Biochemist: The target is thioredoxin 1 from Pseudomonadota: MAEIISLGTDNFSRVVNHGLDEAVIYFFASWCRPCRTMRPVFDELVLRGLPSGVSFGIVDIGQAPTIAQTYGIRSVPSVGIFRQGKLLAVVPGEVSIDEVLSRVQRALGPQFL

The starting nanobody, numbered sequentially along its chain, is: QVKLQESGGGLVQPGGSLRLSCASSVPNVGVHQYGWYRQAPGKQRELVAGIQTQRHNAYADSVKGRFTISRDDAKNTVFLQMNSLTTEDTAVYYCNAMWRKNEYQWFYWGQGTQVTVSS

Structure prediction before any mutation:
């Protein structure tokens, strides 16, 4: 079972900025109804998994606002797709699991499907 | 562009009270929720209180019974009434607004206001 990493300013770089690894990060706020609706979709993405080397994490933008600011994440919920510390794509809002998978495939390329 | 301005911070003795205000540059009726967060030196920012309507609000356990969040939509303002203050309440307090535009929840922060509780 893939593990979801709780990310903040103290560990974000280790997951996202080090090495050649890819990461799929869920940005949310704790007092946010659309975020609670989208969370099961993100959880299903994690449960289905992706090719090895992809890490999954969550960022509470209220606890770590500078992370969202650094990458220009201005709305929640959002799913960010990262490679080598670079944000490749953002999937904003409440979307289906199929839409998230499609956007991940588009951003990371076909070798990750 | 949404701008938030906090006021009402300051120095207060333990057991005292303060009322924080957050003025919004957009009408409150357009804002889906406000939150008050705080950040003490060396700590992560934490949610203190949130409000969608007067009937839909939430508080951190550490402030329940002592703090009250409210909103005055005629004045485009949200308030945090802080009673029975202790030194553990010393922090910079930030106003946050989340509003729906184009089916997304957009968020904005104020600059913060310092609250210092000391003898």
């Amino acid at each position: 079972m893939a593990e979801i990493i709780s990310l903040g300013t103290d560990n974000f770089s280790r997951v996202v900025n080090h090495g050649l690894d890819e990461a799929v990060i869920y940005f949310f706020a704790s007092w946010c109804r659309p975020c609670r609706t989208m969370r099961p979709v993100f959880d299903e993405l994690v449960l289905r998994g992706l090719p090895s080397g992809v890490s999954f994490g969550i960022v509470d933008i209220g606890q770590a606002p500078t992370i969202a600011q650094t990458y220009g994440i201005r709305s929640v919920p959002s799913v960010g797709i990262f490679r080598q510390g670079k944000l490749l794509a953002v999937v904003p809002g409440e979307v289906s699991i199929d839409e998230v998978l499609s956007r991940v495939q588009r951003a990371l390329g076909p070798q990750f499907l | 562009q949404v701008k938030l301005q906090e006021s009402g911070g300051g120095l207060v003795q333990p057991g005292g009270s303060l009322r924080l205000s957050c003025a919004s540059s957009v009408p409150n009726v357009g804002v889906h929720q406000y939150g008050w967060y705080r950040q003490a030196p060396g700590k992560q920012r934490e949610l203190v209180a949130g409000i969608q309507t007067q009937r839909h609000n939430a508080y951190a356990d550490s402030v329940k019974g002592r703090f009250t969040i409210s909103r005055d939509d005629a004045k485009n303002t949200v308030f945090l009434q802080m009673n029975s203050l202790t030194t553990e309440d010393t922090a910079v307090y930030y106003c946050n607004a989340m509003w729906r535009k184009n089916e997304y929840q957009w968020f904005y922060w104020g600059q913060g206001t310092q609250v210092t509780v000391s003898s």

Every structure and binding effect here is computed rather than measured.

The first step is Q54D, in the binder's CDR2, where Gln54 has no consistent contact with the target. Does the variant hold on more tightly?

Structural biologist: Seemingly not; its predicted grip stays similar. Asp54 makes no lasting contact either, which probably explains why the added charge matters little. The starting design remains the incumbent, the best so far and the basis for each change until something beats it.

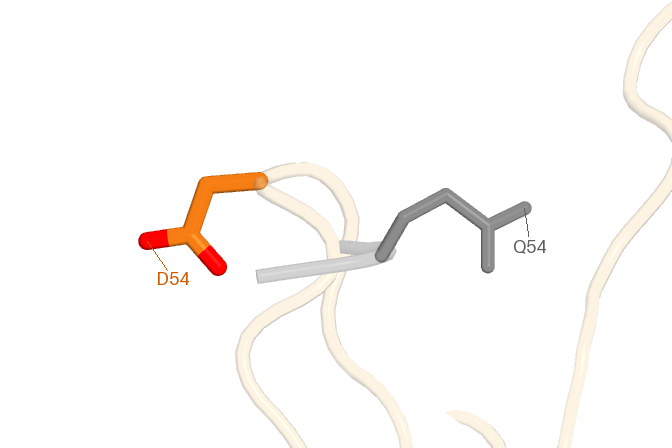
Q54D, with no target residue near enough to draw; close-ups show the old side chain in gray, the new one in orange and target residues in blue. Here and below, any dashes link polar atoms that lie close in one sampled model; a bond that most other predictions lack is treated as absent in the text.

Biochemist: Tyr104 in CDR3 rests against the target's Pro92 and Gly93. Does binding get worse or better with Y104M?

Structural biologist: Most likely neither, by the predictions. Met104 keeps both contacts and also reaches target Ser75, so a flexible hydrophobic chain seems able to stand in for the ring. The incumbent keeps its tyrosine.

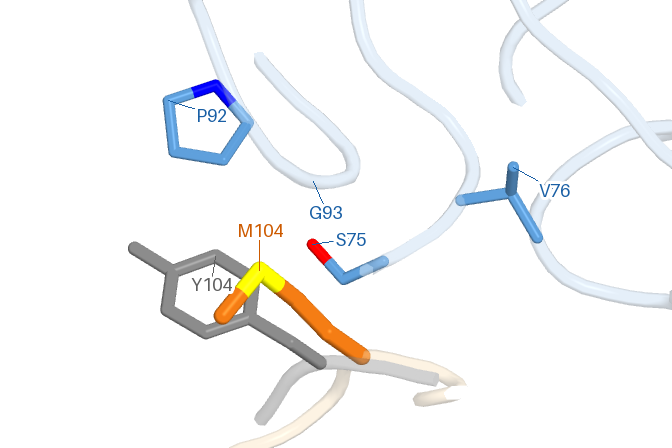
Y104M with target Ser75, Val76, Pro92 and Gly93.

Biochemist: Gln33 in CDR1 lies against target Trp31 and hydrogen-bonds to its backbone. Does Q33W strengthen the binder's hold?

Structural biologist: No, predicted binding gets weaker, and the variant cannot be placed reliably on the target. A bulky indole probably cannot reproduce the hydrogen bond made by glutamine's slender amide.

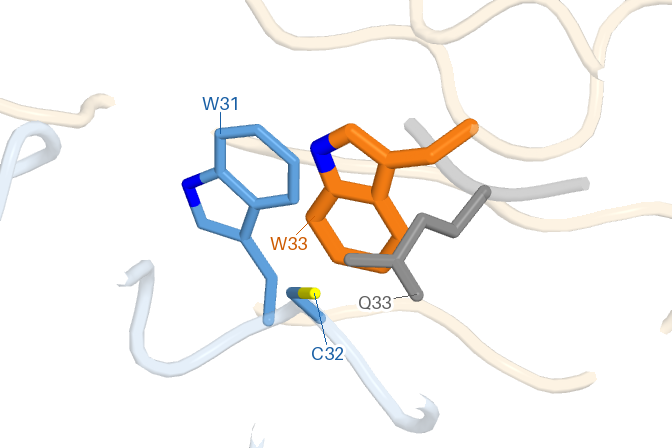
Q33W with target Trp31 and Cys32.

Biochemist: Q33S+M98Y replaces that same glutamine along with CDR3's Met98, which contacts target Val76. Is the pair deleterious to binding?

Structural biologist: Yes, it is predicted to be, and its contacts are uncertain. Serine may be too short for the hydrogen bond, or tyrosine too large for methionine's space; this step cannot separate the two.

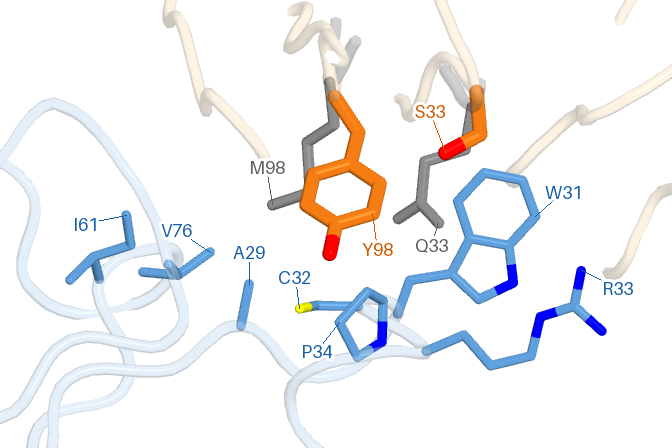
Q33S+M98Y with target residues including Trp31, Cys32 and Val76.

Biochemist: Gly50 in CDR2 only grazes target Trp31. Is G50S tolerated without loss of affinity?

Structural biologist: No, computed affinity is lost, and no dependable binding mode emerges. There may be too little room beside that tryptophan for even a small side chain.

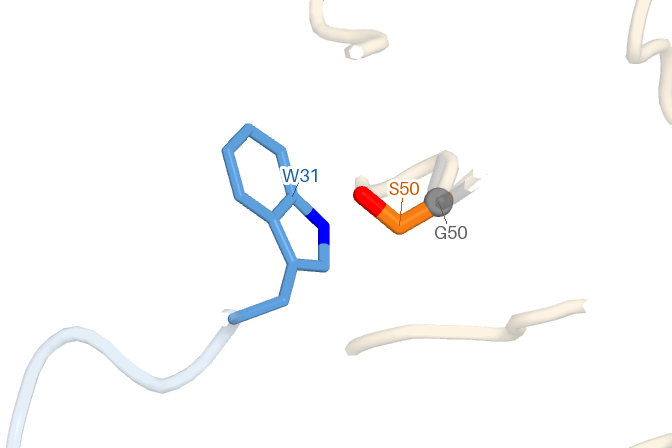
G50S overlaid on the incumbent's pose, with target Trp31.

Biochemist: Next is N57F+F107D. Binder Asn57 brushes target Trp31, while CDR3's Phe107 nestles among target Ile61, Ile73, Arg74, Ser75 and Val76, sharing a backbone hydrogen bond with Arg74. How does the variant compare with the incumbent?

Structural biologist: It is expected to bind worse, and its placement is unclear. Putting a charge where a ring covers a largely hydrophobic patch is a plausible cause, although N57F may contribute.

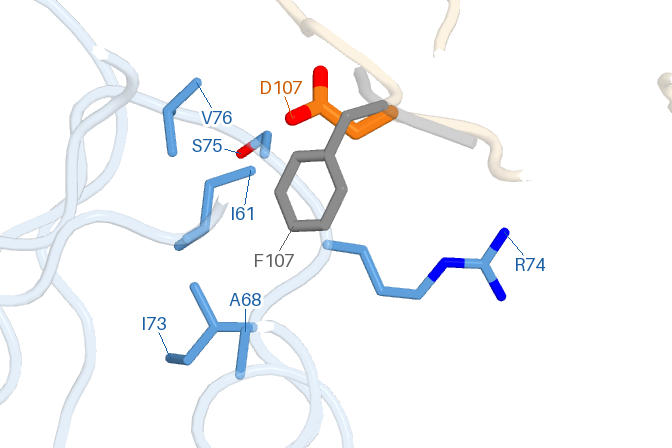
F107D overlaid on the incumbent's pose, with target residues including Ile61, Ile73 and Val76.

Biochemist: Y104I+F107W alters the ring on that patch and the binder tyrosine beside target Pro92 and Gly93. Does this variant hold on more tightly?

Structural biologist: Seemingly not; its modelled grip loosens, leaving no trustworthy contacts to read. Tryptophan could be oversized for the patch, or branched isoleucine could suit the loop poorly.

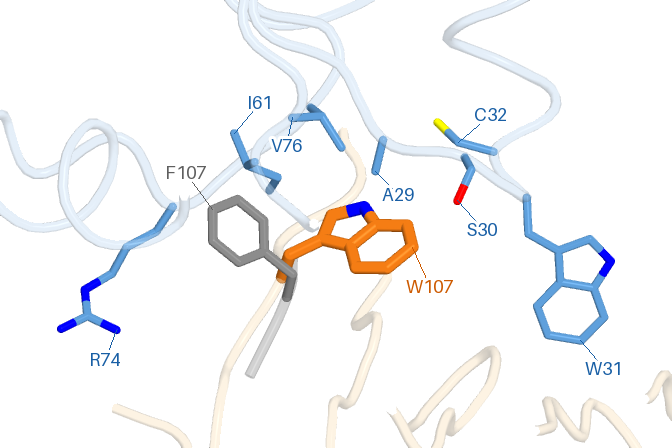
F107W with target residues including Trp31, Ile61, Arg74 and Val76.

Biochemist: Back to binder Gly50, at the edge of target Trp31. Is binding worse or better with G50Y?

Structural biologist: Worse, the prediction says, with no settled pose. Since both serine and tyrosine fare badly, the position probably needs glycine's small size or its backbone freedom.

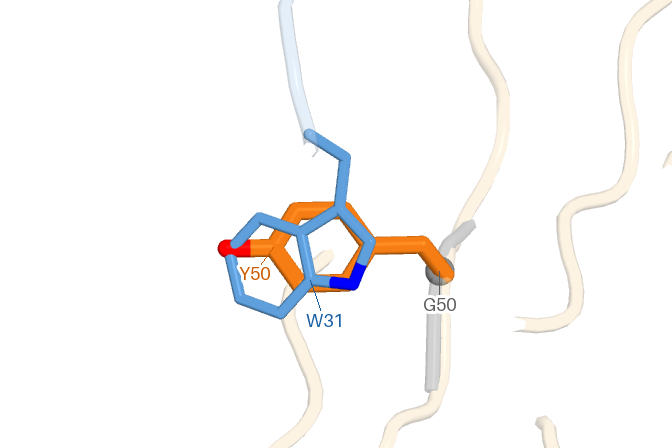
G50Y overlaid on the incumbent's pose, with target Trp31.

Biochemist: Its CDR2 neighbour Ile51 also has only a glancing contact with target Trp31. Does I51Y strengthen the hold?

Structural biologist: No, computed binding weakens and the docking becomes uncertain. So faint a contact doesn't explain that. This residue usually points into a nanobody's body, so tyrosine might distort CDR2.

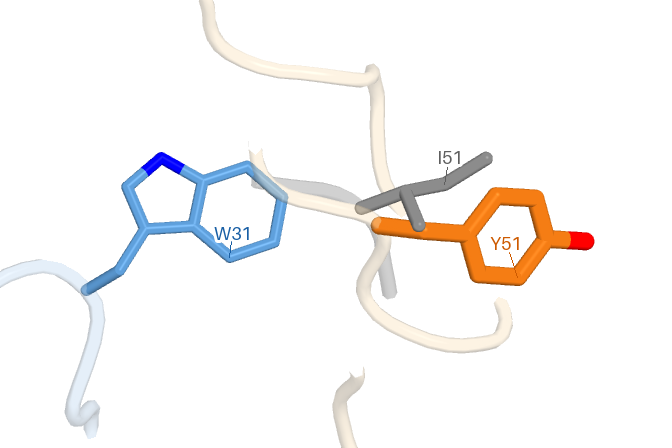
I51Y with target Trp31.

Biochemist: Binder Tyr34 and Gly50 each skim target Trp31. Is Y34M+G50D deleterious?

Structural biologist: Yes, deleterious in the predictions, with no convincing arrangement of the complex. That fits a need for glycine at position 50, but losing the CDR1 ring could also matter.

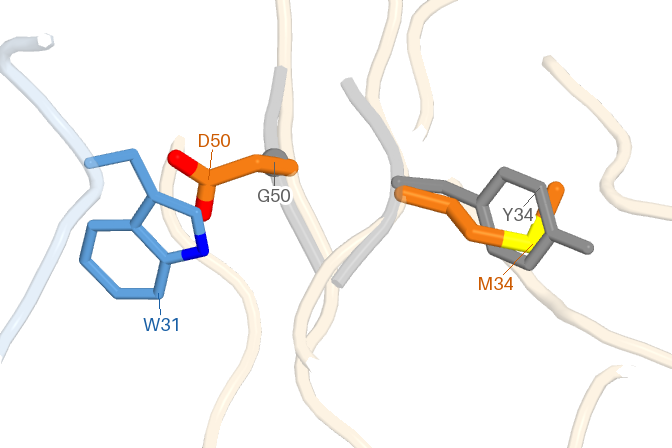
Y34M+G50D overlaid on the incumbent's pose, with target Trp31.

Biochemist: Gln52 in CDR2 leans on target Trp31. Is Q52V tolerated without loss of affinity?

Structural biologist: No, predicted affinity falls, and the new contacts are unresolved. Short, branched valine may be unable to lie along the indole as glutamine does, despite being more hydrophobic.

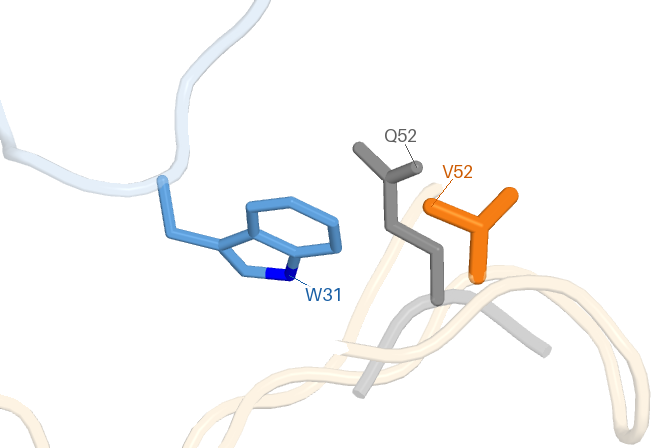
Q52V with target Trp31.

Biochemist: M98L replaces the binder methionine that touches target Val76. How does it compare with the incumbent?

Structural biologist: It is modelled as binding worse, without a reliable pose. Leucine is similarly greasy, so shape is the likelier issue: the site may favor an unbranched, flexible chain.

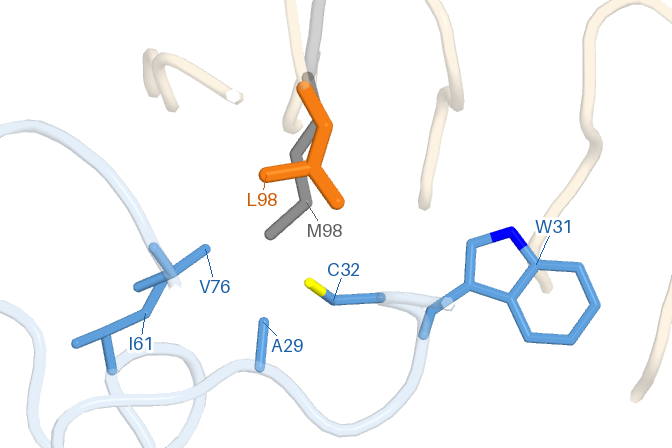
M98L with target residues including Ala29, Trp31 and Val76.

Biochemist: Glu103 in CDR3 has no regular partner on the target. Does the E103R variant hold on more tightly?

Structural biologist: Seemingly yes; predicted binding improves, and it becomes the incumbent. Arg103 lightly touches target Gly93 and Glu94, and binder Tyr104 gains a contact with target Ser75. Reversing the charge near Glu94 plausibly turns repulsion into attraction.

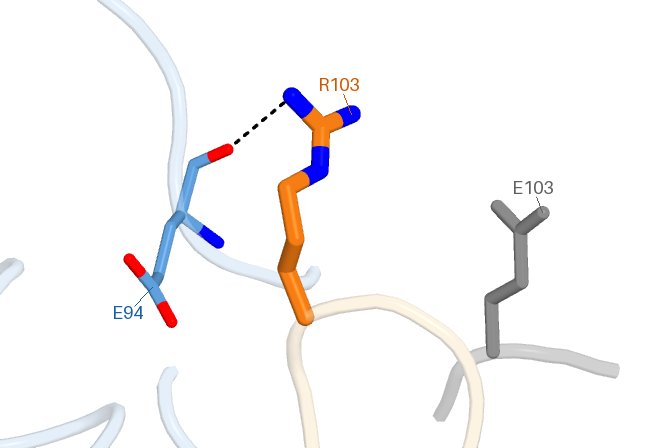
E103R with target Glu94, the old binder overlaid on the new pose.

Biochemist: With Arg103 carried forward, Q33F replaces the binder glutamine that touches and hydrogen-bonds to target Trp31. Does binding get worse or better?

Structural biologist: Far worse, by the predictions, and the binder has no clear placement. Phenylalanine's side chain cannot make that hydrogen bond. Every replacement tried here is consistent with a need for glutamine's reach and polar tip.

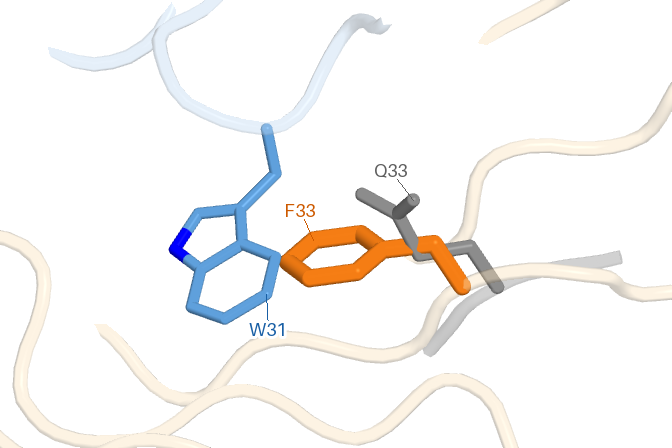
Q33F with target Trp31.

Biochemist: Binder Thr53 has no stable target contact, while Gln105 lies on target Pro34 and pairs its backbone with that of Val76. Does T53D+Q105D strengthen the hold?

Structural biologist: No, computed binding gets much weaker, and the geometry is in doubt. Asp105 may give up packing and bring charge against a nonpolar surface, though T53D cannot be cleared of blame.

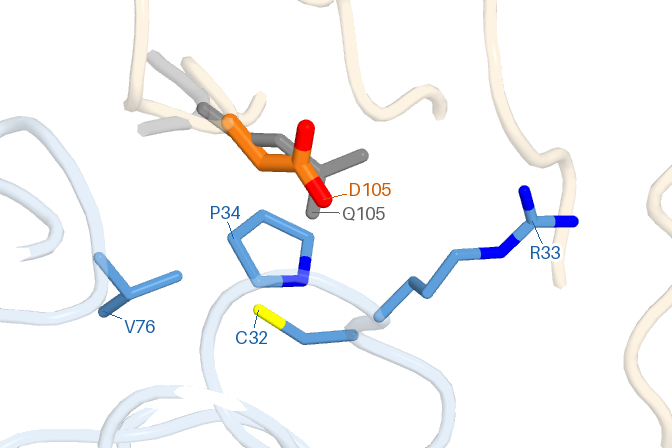
Q105D with target Cys32, Arg33, Pro34 and Val76.

Biochemist: In this incumbent, Gln52 still rests on target Trp31, and Met98 just reaches target Ala29. Is Q52T+M98Y deleterious?

Structural biologist: Yes, severely so in the predictions, with no credible pose. Both positions have already resisted other single changes, so shortening one, enlarging the other or both could be responsible.

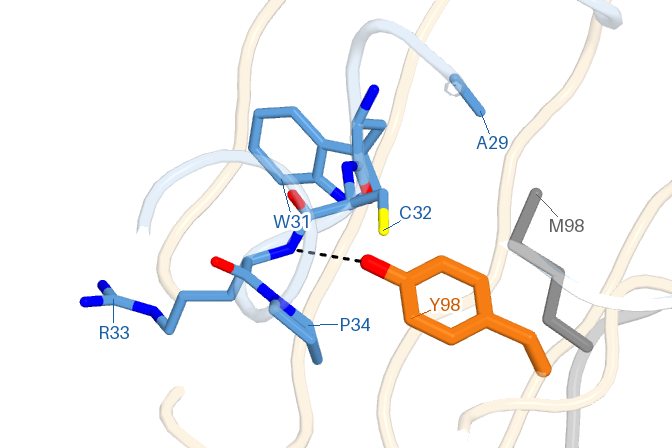
M98Y with target residues including Ala29, Trp31 and Pro34.

Biochemist: Trp106 in CDR3 lies against target Arg74 and Ser75. Is W106V tolerated without loss of affinity?

Structural biologist: Yes, and predicted affinity even improves greatly, so Val106 joins Arg103 in the incumbent. Valine only grazes those two residues, and binder Tyr104 loses its contact with target Pro92, so the contacts don't explain the gain. Perhaps valine favors the extended backbone that lets its neighbours hydrogen-bond to the target.

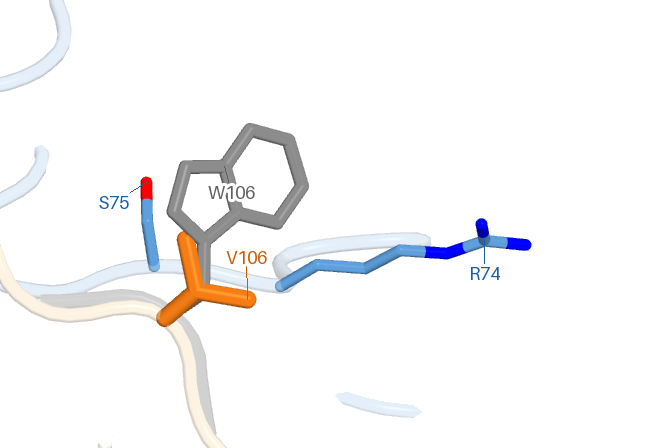
W106V with target Arg74 and Ser75.

Biochemist: Binder Tyr104 now touches target Ser75 and Gly93. Binder Phe107 contacts target Ile61, Arg74, Ser75 and Val76, keeping its backbone bond to Arg74. Following Y104M+F107Y, how does the binder compare with the incumbent?

Structural biologist: It is predicted to bind better, and both changes are kept. Tyr107 retains those contacts and adds a hydrogen bond to the backbone of target Ile73, while Met104 picks up target Pro92. Binder Arg103 loses one hydrogen bond to the backbone of target Glu94. The new hydroxyl is a tempting explanation, since Y104M alone is neutral in the starting design, but the background differs and F107Y is never tried alone.

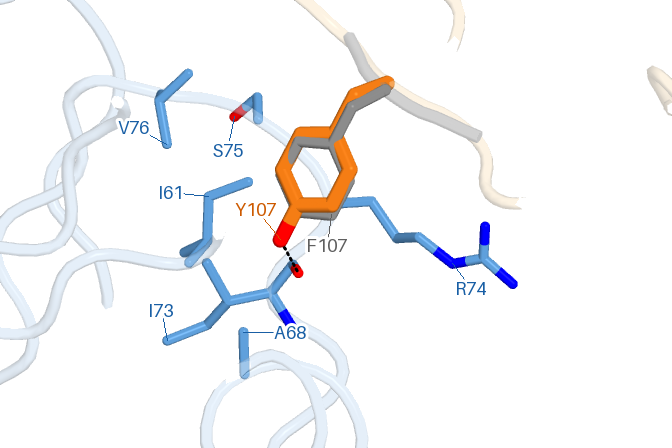
F107Y with target residues including Ile61, Ile73, Arg74 and Val76.

Biochemist: Which design comes out best overall?

Structural biologist: The one carrying E103R+Y104M+W106V+F107Y, which has a confidently modelled interface and is predicted to bind far better than the start. Its sequence is: QVKLQESGGGLVQPGGSLRLSCASSVPNVGVHQYGWYRQAPGKQRELVAGIQTQRHNAYADSVKGRFTISRDDAKNTVFLQMNSLTTEDTAVYYCNAMWRKNRMQVYYWGQGTQVTVSS

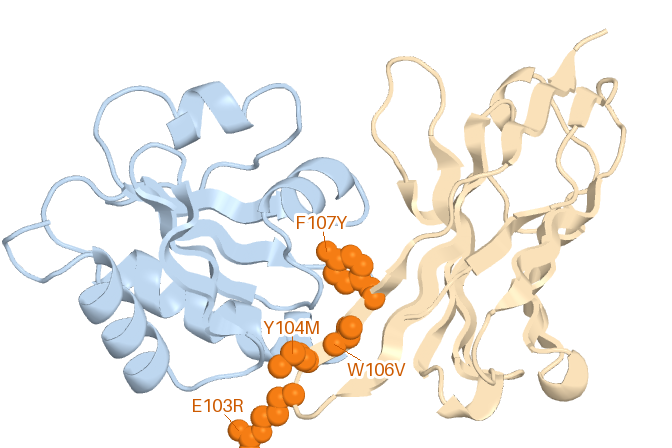
The whole final complex, with the target in pale blue, the binder in pale orange and side chains that differ from the start as orange spheres.

Biochemist: What does this target want from a binder?

Structural biologist: The predictions favor preserving the close fit around target Trp31, with binder Gln33 supplying a hydrogen bond, Gln52 and Ala58 packing alongside, and glycine at position 50. They also favor keeping the binder's Ile51 and flexible Met98. Framework residues Tyr37, Gln44, Arg45 and Trp109 cover the target between Ile61 and Pro65, though no step tests them.

In CDR3, they favor a stretch whose backbone pairs with the target's: binder residues 103, 105 and 107 with Glu94, Val76 and Arg74, respectively. The preferred side chains are a positive one at 103 near target Glu94, methionine or tyrosine at 104, glutamine at 105 against target Pro34, and compact valine over tryptophan at 106. Position 107 appears to suit a single aromatic ring, with tyrosine offering an extra hydrogen bond.

They disfavor aromatic rings at binder positions 33 and 51, added side chains at 50, and branched replacements at 52 or 98. On the weaker evidence of paired changes, they also argue against tyrosine at 98, aspartate at 105 or 107, and tryptophan at 107.